Designing a minibinder for ribosomal protein bS6

How can a small helical protein grip a surface that is partly oily and partly charged? The target, small ribosomal subunit protein bS6 from Actinomycetota, offers strands bearing leucine, methionine and aromatic side chains, mixed with arginines and bordered by loops. A binder has to cover the nonpolar parts without stranding polar groups away from water.

The target sequence: MMIGYEILLMLDPELPDDRQEEIVARVREGIEGSGGSWGAHDVWGRRRLAYEIDHKAEGVYHLLTFDAEPEALAEVSRVLKITDGVMRHLAVKRTEATGPARPLETRVEHRQDSEDQATPVG

The starting binder, 69 residues long: GDEEEFKKFKSYADEFIKTGSKKALKEMKKILSNASEELRRKIYILFVEIQDKIKNKEEFYSYFGFENQ

The predicted pose of the binder on its target:
């Protein structure tokens, strides 16, 4: 059964962008290779930590959204635990695991018609 | 609003980390249960950051309905 998950990645701020992209791509490949469905990748960016971790004051945050079987999530989590540059991660089951997918952002994709703009938000 | 609720949540989290207060833990769950999507995202960031400060990680995260992996 496919379940909606989110993984919040905290990456070492010293990682080059290419390495960050590689780590995320590996997660996506693991999800899709297991029959899952990739959802979204939102870069929340570099943030000051509220609590010090391993002598670092900052981390780079990525939110990964996907549908997968619990087994696929477990394998992805295992790989992340041993991946250089991943300081922490947290896997979260969405409360609407089978509910409608909703973008994290505003619905900017709806603006290609722009003329007769009926905003999808009230 | 959400900023006030997050400050309250963090305050309870700090208390729990320092003392193991069960009251603080219950208050955290109340805040999370009623949180808007935006507040939940901020709380998840905090949960990522405090992992090494929690003695019984599996029990703690399971209490909030997170995966134990």
């Amino acid at each position: 059964m496919m379940i909606g998950y989110e993984i919040l990645l905290m990456l070492d701020p010293e990682l080059p962008d290419d390495r960050q992209e590689e780590i995320v791509a590996r997660v996506r490949e693991g999800i899709e290779g297991s029959g899952g469905s990739w959802g979204a990748h939102d870069v929340w960016g570099r943030r000051r930590l509220a609590y010090e971790i391993d002598h670092k004051a900052e981390g780079v945050y990525h939110l990964l959204t996907f549908d997968a079987e619990p087994e696929a999530l477990a394998e992805v989590s295992r790989v992340l635990k041993i991946t250089d540059g991943v300081m922490r991660h947290l896997a979260v089951k969405r409360t609407e695991a089978t509910g409608p997918a909703r973008p994290l952002e505003t619905r900017v994709e709806h603006r290609q018609d722009s003329e007769d703009q009926a905003t999808p938000v009230g | 609003g959400d900023e006030e609720e997050f400050k309250k949540f963090k305050s309870y989290a700090d208390e729990f980390i320092k003392t193991g207060s069960k009251k603080a833990l219950k208050e955290m769950k109340k805040i999370l249960s009623n949180a808007s999507e935006e507040l939940r995202r901020k709380i998840y960031i905090l949960f990522v950051e405090i992992q090494d400060k929690i003695k019984n990680k599996e029990e703690f995260y399971s209490y909030f309905g997170f995966e134990n992996q």

All structures and changes in binding described here are a computational model's predictions, not experimental observations. Each variant makes replacements in the baseline, the best binder so far. Residues belong to the binder unless assigned to the target.

1. What does reversing a charge do, with Glu37 to Arg? Glu37, in the third helix, only grazes target Arg102. The variant ranks about the same, and the baseline stays. Arg37 just brushes target Glu6, so neither charge seems to find a useful partner.

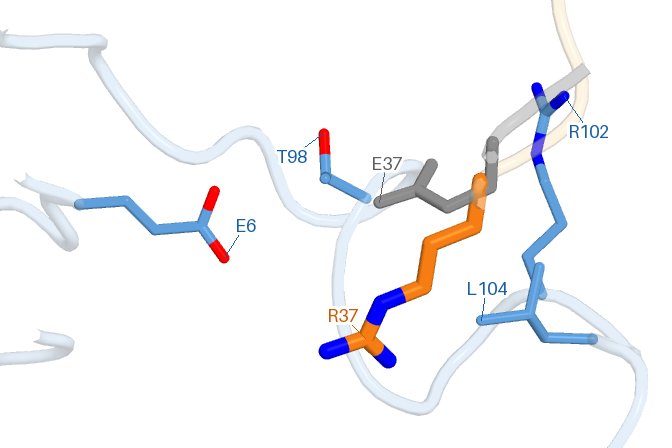
Glu37 to Arg near target Glu6 and Arg102, with the old side chain gray, the new one orange and target residues blue. In every panel, a dashed line is a polar contact in that particular model; a bond that most other predictions lack is treated as absent in the text.

2. How do Arg41 to Lys and Gly65 to Asn fare together? Arg41, in the third helix, forms a salt bridge with target Asp42 and rests on target Trp44; Gly65, in the tail loop, has no lasting contact. The pair is expected to enhance affinity and becomes the baseline. Lys41 keeps only the tryptophan contact, while Asn65 hydrogen-bonds to target Thr95 and pairs backbones with target Lys93. Anchoring the tail may outweigh the lost salt bridge.

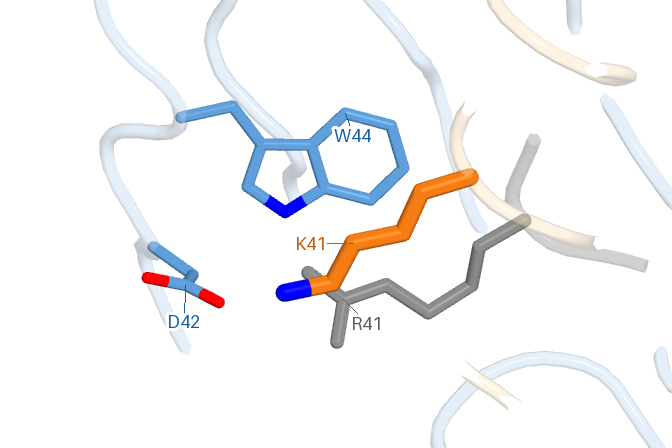
Arg41 to Lys beside target Asp42 and Trp44.

3. What follows from Ile50 to Phe, Glu67 to Asp and Asn68 to Asp? Ile50, in the third helix, touches target Tyr51. In the tail, Glu67 lies against target Tyr5, Leu73 and Ala91, and Asn68 has no steady partner. This variant ranks worse and is dropped. Phe50 still meets the tyrosine, and Asp67 keeps a backbone bond to target Ala91, but the shorter acid packs only against target Leu73, a possible cause.

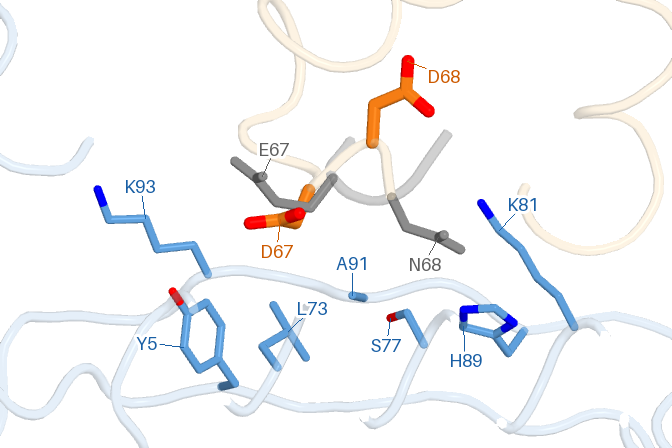
Glu67 to Asp and Asn68 to Asp near target Tyr5, Leu73 and Ala91.

4. Consider Ser36 to Thr with Val48 to His: what happens? Ser36 is a loop residue with no regular contact, while Val48, in the third helix, sits against target Leu8, Met10, Arg88 and Leu90. By the model, the variant is far less likely to bind, and it is discarded. No reliable bound arrangement emerges. A polar ring probably suits this largely oily patch poorly, though Thr36 is not tested alone.

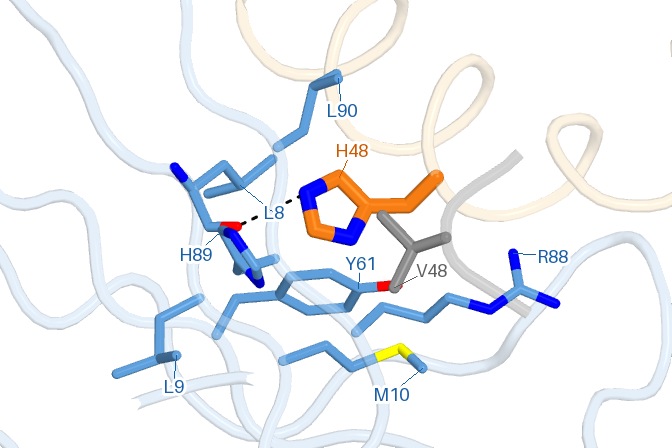
Val48 to His among target Leu8, Met10, Arg88 and Leu90.

5. What about Glu37 to Pro, Lys41 to Thr and Phe66 to Gln? Glu37 lies near the like-charged target Glu105, Lys41 touches target Trp44, and the tail's Phe66 covers target Leu90 and Val92. The variant ranks far worse and is set aside. The model cannot place it with confidence. Proline might disturb the helix, or glutamine might cover the nonpolar strand poorly.

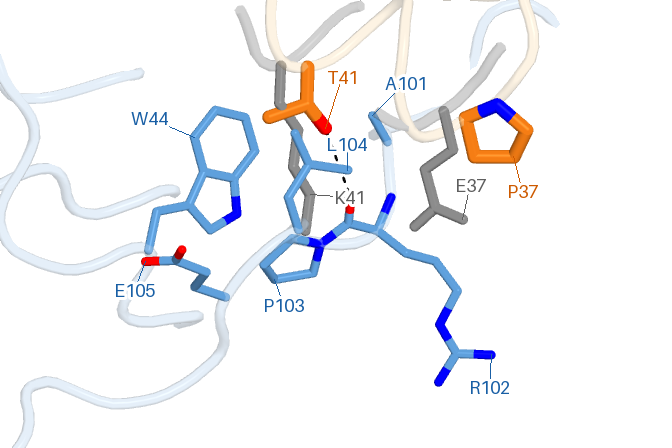
Lys41 to Thr and Glu37 to Pro near target Trp44 and Glu105.

6. How does the tail respond to Asn65 to Val? Asn65 hydrogen-bonds to target Lys93 and Thr95. This replacement is expected to reduce affinity, so asparagine stays. Val65 touches target Val92 but makes neither bond, and the binder shifts, weakening its hold on target Tyr51. The polar anchor apparently helps position the whole binder.

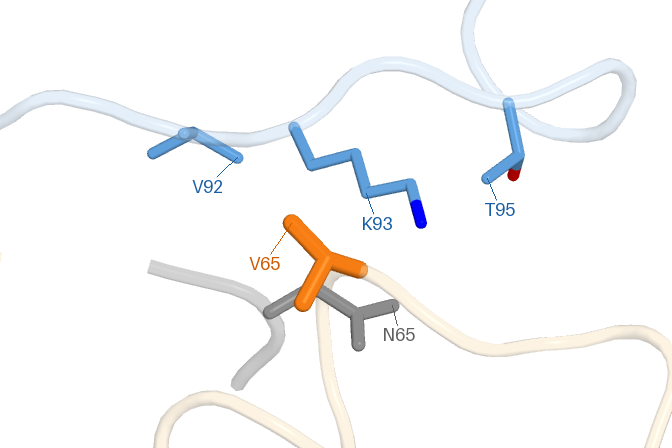
Asn65 to Val beside target Val92, Lys93 and Thr95.

7. What is the effect of Lys10 to Met, in the first helix? Lys10 leans on target Tyr51. The ranking is essentially unchanged, as is the baseline. Met10 makes no steady contact, suggesting that the lysine's contribution here is small.

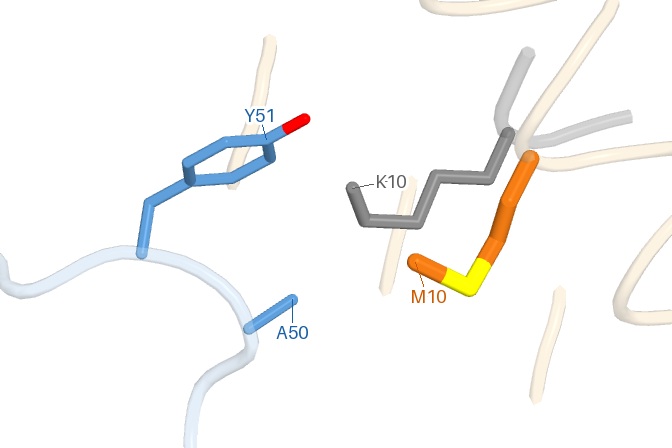
Lys10 to Met near target Ala50 and Tyr51.

8. What comes of Leu46 to Ala with Val48 to Leu? In the third helix, Leu46 touches target Tyr51, and Val48 occupies the patch around target Leu8, Met10, Arg88 and Leu90. This variant is far more likely to bind, by the model, and is the new baseline. Leu48 keeps those neighbors and also reaches target Tyr61 and His89. Ala46 still meets target Tyr51, and Glu38 gains a salt bridge to target Arg47. Fuller filling of the patch is a plausible reason, though neither replacement is isolated.

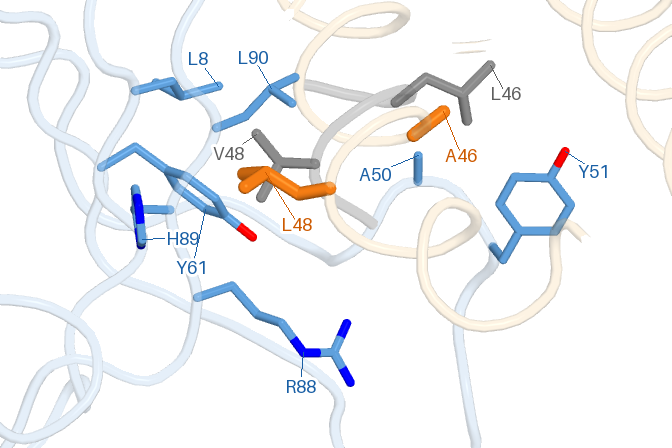
Val48 to Leu and Leu46 to Ala with target Leu8, Tyr51, Tyr61, His89 and Leu90.

9. How do Tyr44 to Val and Glu49 to Leu compare with the baseline? Both are in the third helix: Tyr44 touches target Leu104, and Glu49 lies along a target loop, hydrogen-bonding to the backbone of its Ala50 and Tyr51. The variant ranks about level and is not adopted. Val44 makes only glancing contacts, while Leu49 meets target Met10, Leu49 and Ala57. Nonpolar packing may make up for the lost bonds.

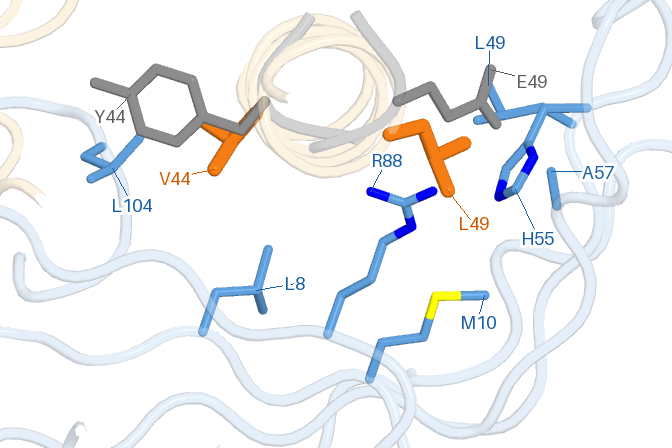
Glu49 to Leu and Tyr44 to Val near target Met10, Leu49, Ala57 and Leu104.

10. Does Ile45 to Met matter? Ile45, in the third helix, rests against target Trp44, Arg47 and Tyr61. The replacement is expected to enhance affinity and is carried forward. Met45 has the same neighbors, while Glu49 regains a hydrogen bond to target Tyr61 and Lys53 touches target Tyr51. A flexible, unbranched nonpolar chain may settle more easily between the aromatic rings.

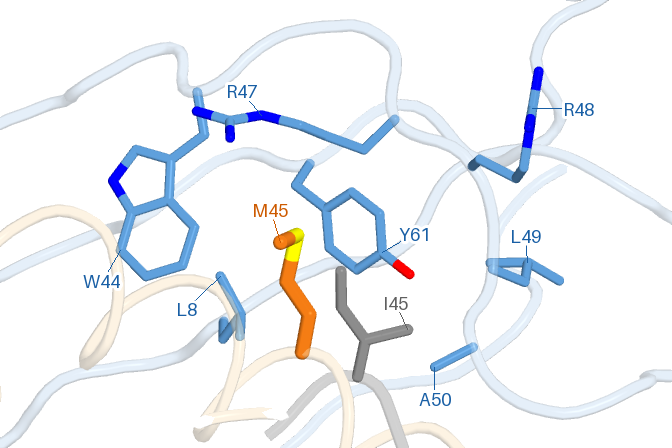
Ile45 to Met among target Trp44, Arg47 and Tyr61.

11. What do Lys41 to Val and Tyr44 to Trp bring? Lys41 touches target Trp44 close to the like-charged target Arg47, and Tyr44 now only skims target residues including Leu90, Val92 and Pro100. The variant ranks far worse and is rejected. Yet Val41 packs against target Trp44 and Arg47, and the new tryptophan against target Leu90, Val92 and Pro100. These contacts do not explain the decline.

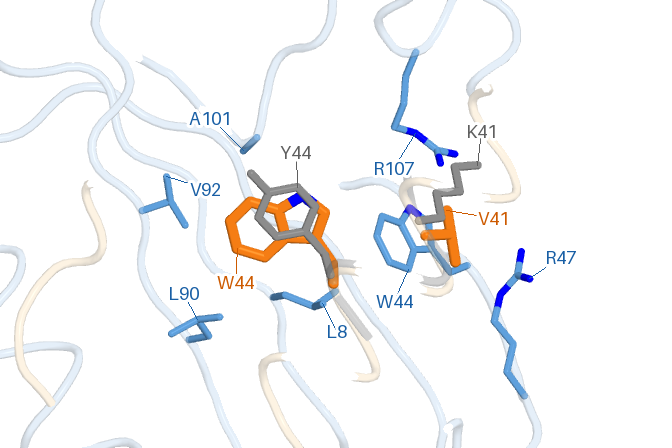
Tyr44 to Trp and Lys41 to Val near target Trp44, Arg47, Leu90 and Val92.

12. What does an aromatic ring do in Lys53 to Tyr? Lys53, in the third helix, lies against target Tyr51. By the model, binding is about as likely as before, and the baseline holds. Tyr53 merely grazes target Glu52, so this position seems to contribute little.

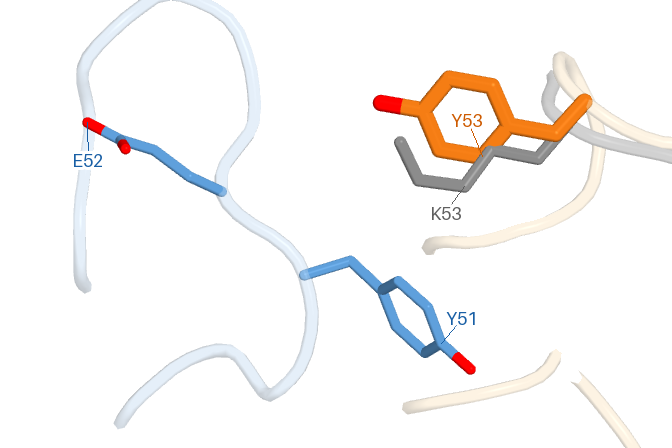
Lys53 to Tyr beside target Tyr51 and Glu52.

13. Where do Glu37 to Val, Phe47 to Leu and Phe66 to Leu lead? Glu37 has no steady partner, Phe47 in the third helix brushes target Leu90, and Phe66 covers target Leu90 and Val92. The variant ranks better, and all three replacements enter the baseline. The new residues keep much the same contacts, while Tyr44 settles against target Leu104. The source of the gain is unclear, but leucine appears sufficient at position 66.

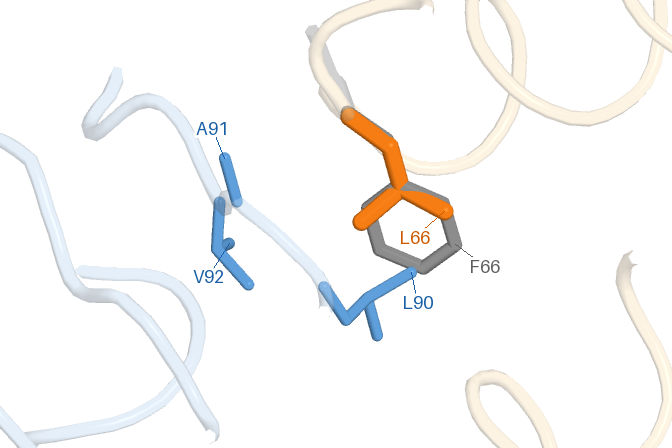
Phe66 to Leu against target Leu90, Ala91 and Val92.

14. What results from Lys10 to Arg, Glu49 to Tyr and Lys53 to Glu? Both lysines touch target Tyr51, and Glu49 hydrogen-bonds to target Tyr61 and the backbone of target Ala50 and Tyr51. The set is expected to reduce affinity and is not kept. Arg10 bonds to the target Ala50 backbone, Glu53 loses contact, and Tyr49 reaches target Met10, Ala57 and Arg88. Leu48 loses target Tyr61, so the bulky ring may unsettle neighboring packing.

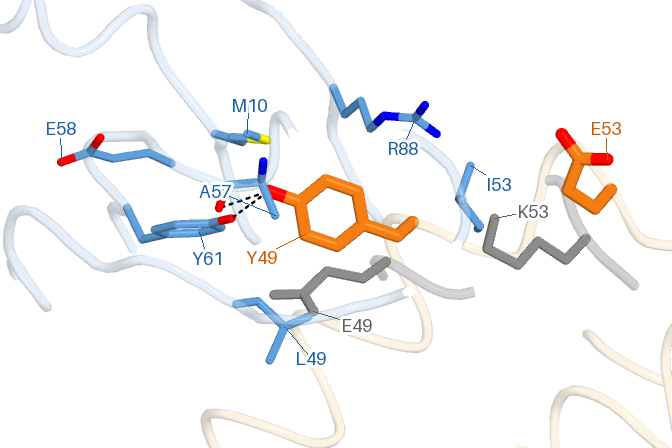
Glu49 to Tyr and Lys53 to Glu near target Met10, Ala57, Tyr61 and Arg88.

15. And Ala13 to Phe, Val37 to Leu and Glu49 to Asp? Ala13, in the first helix, grazes target Tyr51, Val37 has no steady partner, and Glu49 bonds to the target loop. By the model, this variant is much less likely to bind, so the baseline remains. The binder shifts, and Asp49 trades the hydrogen bonds for a salt bridge with target Arg88. Aspartate may be too short either to bond to the loop or to pack as leucine does, though Phe13 could also contribute.

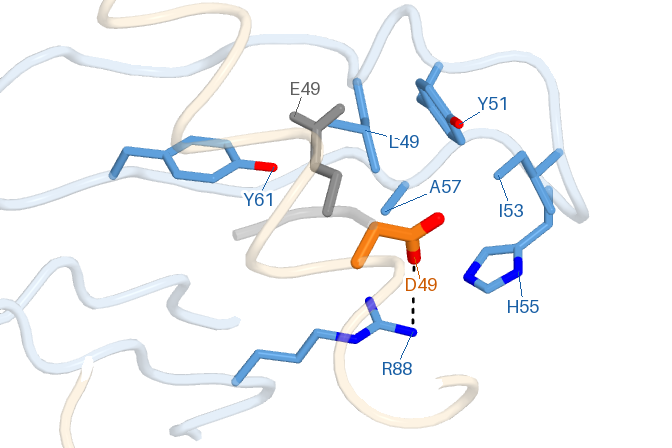
Glu49 to Asp near target Leu49, Tyr51, Tyr61 and Arg88.

16. How do Asp14 to Glu and Phe64 to Tyr work out? Asp14, in the first helix, hydrogen-bonds to target Tyr51; Phe64, in the fourth, has no stable target contact. The variant ranks far worse and is left behind. Glu14 loses the bond, and Tyr64 only brushes target Val92. The longer acid may be misaligned, or the added hydroxyl may disturb the binder's own packing.

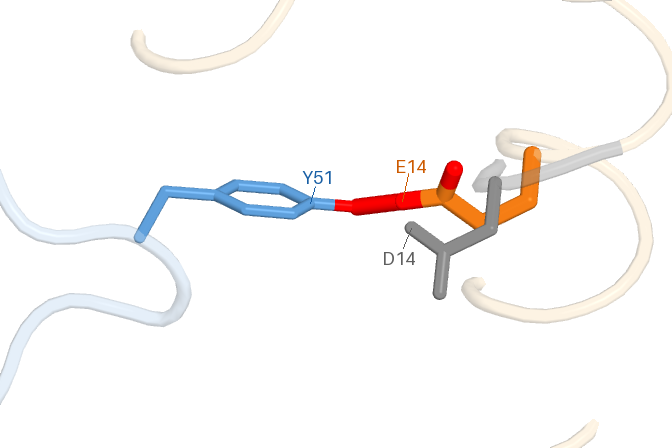
Asp14 to Glu beside target Tyr51.

17. What happens with Ala13 to Val, Arg40 to Lys and Met45 to Asn? Ala13 skims target Tyr51. Arg40, in the third helix, bonds to the target Pro103 backbone and touches target Thr106, while Met45 contacts target Trp44, Arg47 and Tyr61. The combination is expected to reduce affinity greatly and is dropped. Lys40 holds no contact, Asn45 loses target Arg47, and Asp14 loses its hydrogen bond. Any of these losses could matter.

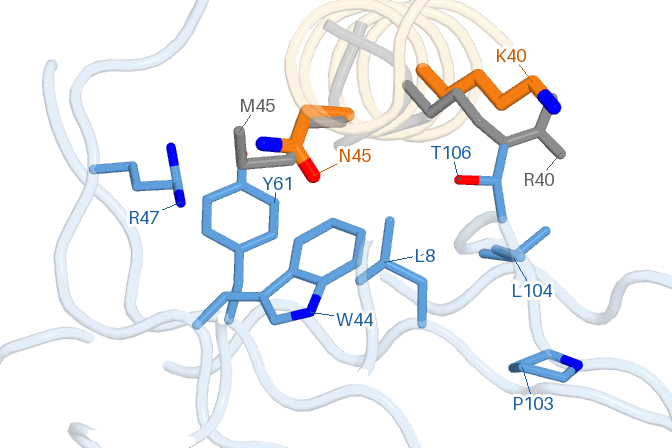
Met45 to Asn and Arg40 to Lys with target Trp44, Arg47, Tyr61 and Pro103.

18. What about Ile17 to Ala with Phe64 to Tyr? Ile17, in the first helix, lightly touches target Tyr51, and Phe64 has no steady target partner. This variant ranks far worse, leaving the baseline in place. Neither new residue holds the target, and the contacts explain little. Tyr64 also appears in variant 16, hinting at a cost within the binder's fold.

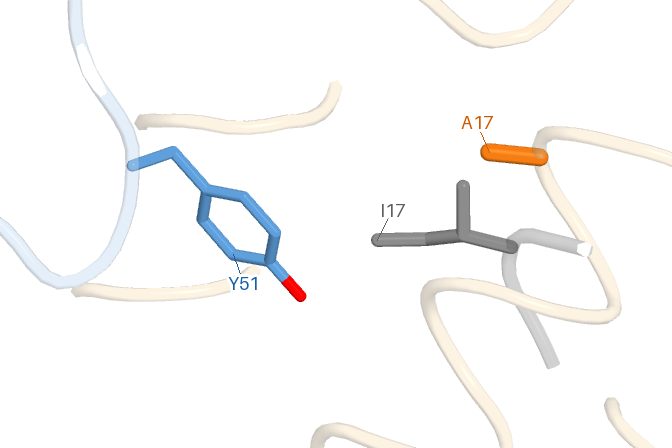
Ile17 to Ala near target Tyr51.

19. How does Ala13 to Val fare with Met45 to Gln? Ala13 sits at the edge of target Tyr51, and Met45 lies against target Trp44, Arg47 and Tyr61. The variant is far less likely to bind, by the model, and is not retained. Gln45 hydrogen-bonds to target Arg47 and the target Arg48 backbone but leaves the tryptophan, and the binder shifts. A polar amide may suit this spot poorly, although Val13 accompanies both amides tried here.

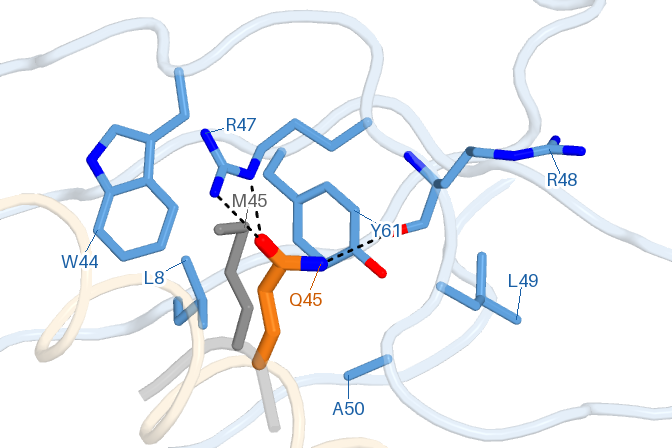
Met45 to Gln among target Trp44, Arg47, Arg48 and Tyr61.

The best design overall is variant 13, which ranks far better than the start and has a confidently predicted interface. It carries Val37, Lys41, Met45, Ala46, Leu47, Leu48, Asn65 and Leu66.

Its sequence: GDEEEFKKFKSYADEFIKTGSKKALKEMKKILSNASVELRKKIYMALLEIQDKIKNKEEFYSYFNLENQ

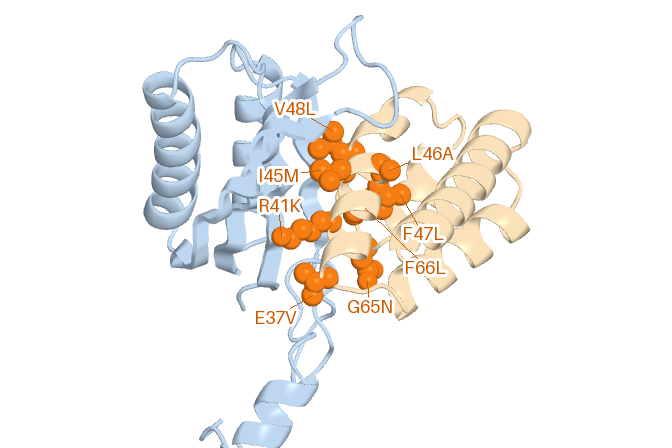
The final complex, with the target pale blue, the binder pale orange and side chains that differ from the start as orange spheres.

What does this target want? The predictions favor a nonpolar center on the third helix: leucine at 48 for the patch around target Leu8, Met10 and Leu90, and methionine at 45 against target Trp44 and Tyr61. Around it, the favored design holds the target's Tyr51 loop with Asp14 and Glu49, although leucine at 49 is tolerated alongside Val44. Arg40 and Tyr44 meet the target's Pro103 region, and Asp52 pairs with target Arg88. The tail follows a target strand, using Asn65 and Glu67 for hydrogen bonds and a nonpolar residue at 66 for cover.

The predictions disfavor valine at 65. With less certainty, because these replacements came in groups, they argue against polar residues at 45, 48 and 66, shorter acids at 49 and 67, tyrosine at 49 or 64, tryptophan at 44, and larger residues at 13. Positions 10, 37 and 53 allow some variety, and extra contacts alone do not ensure better predicted binding.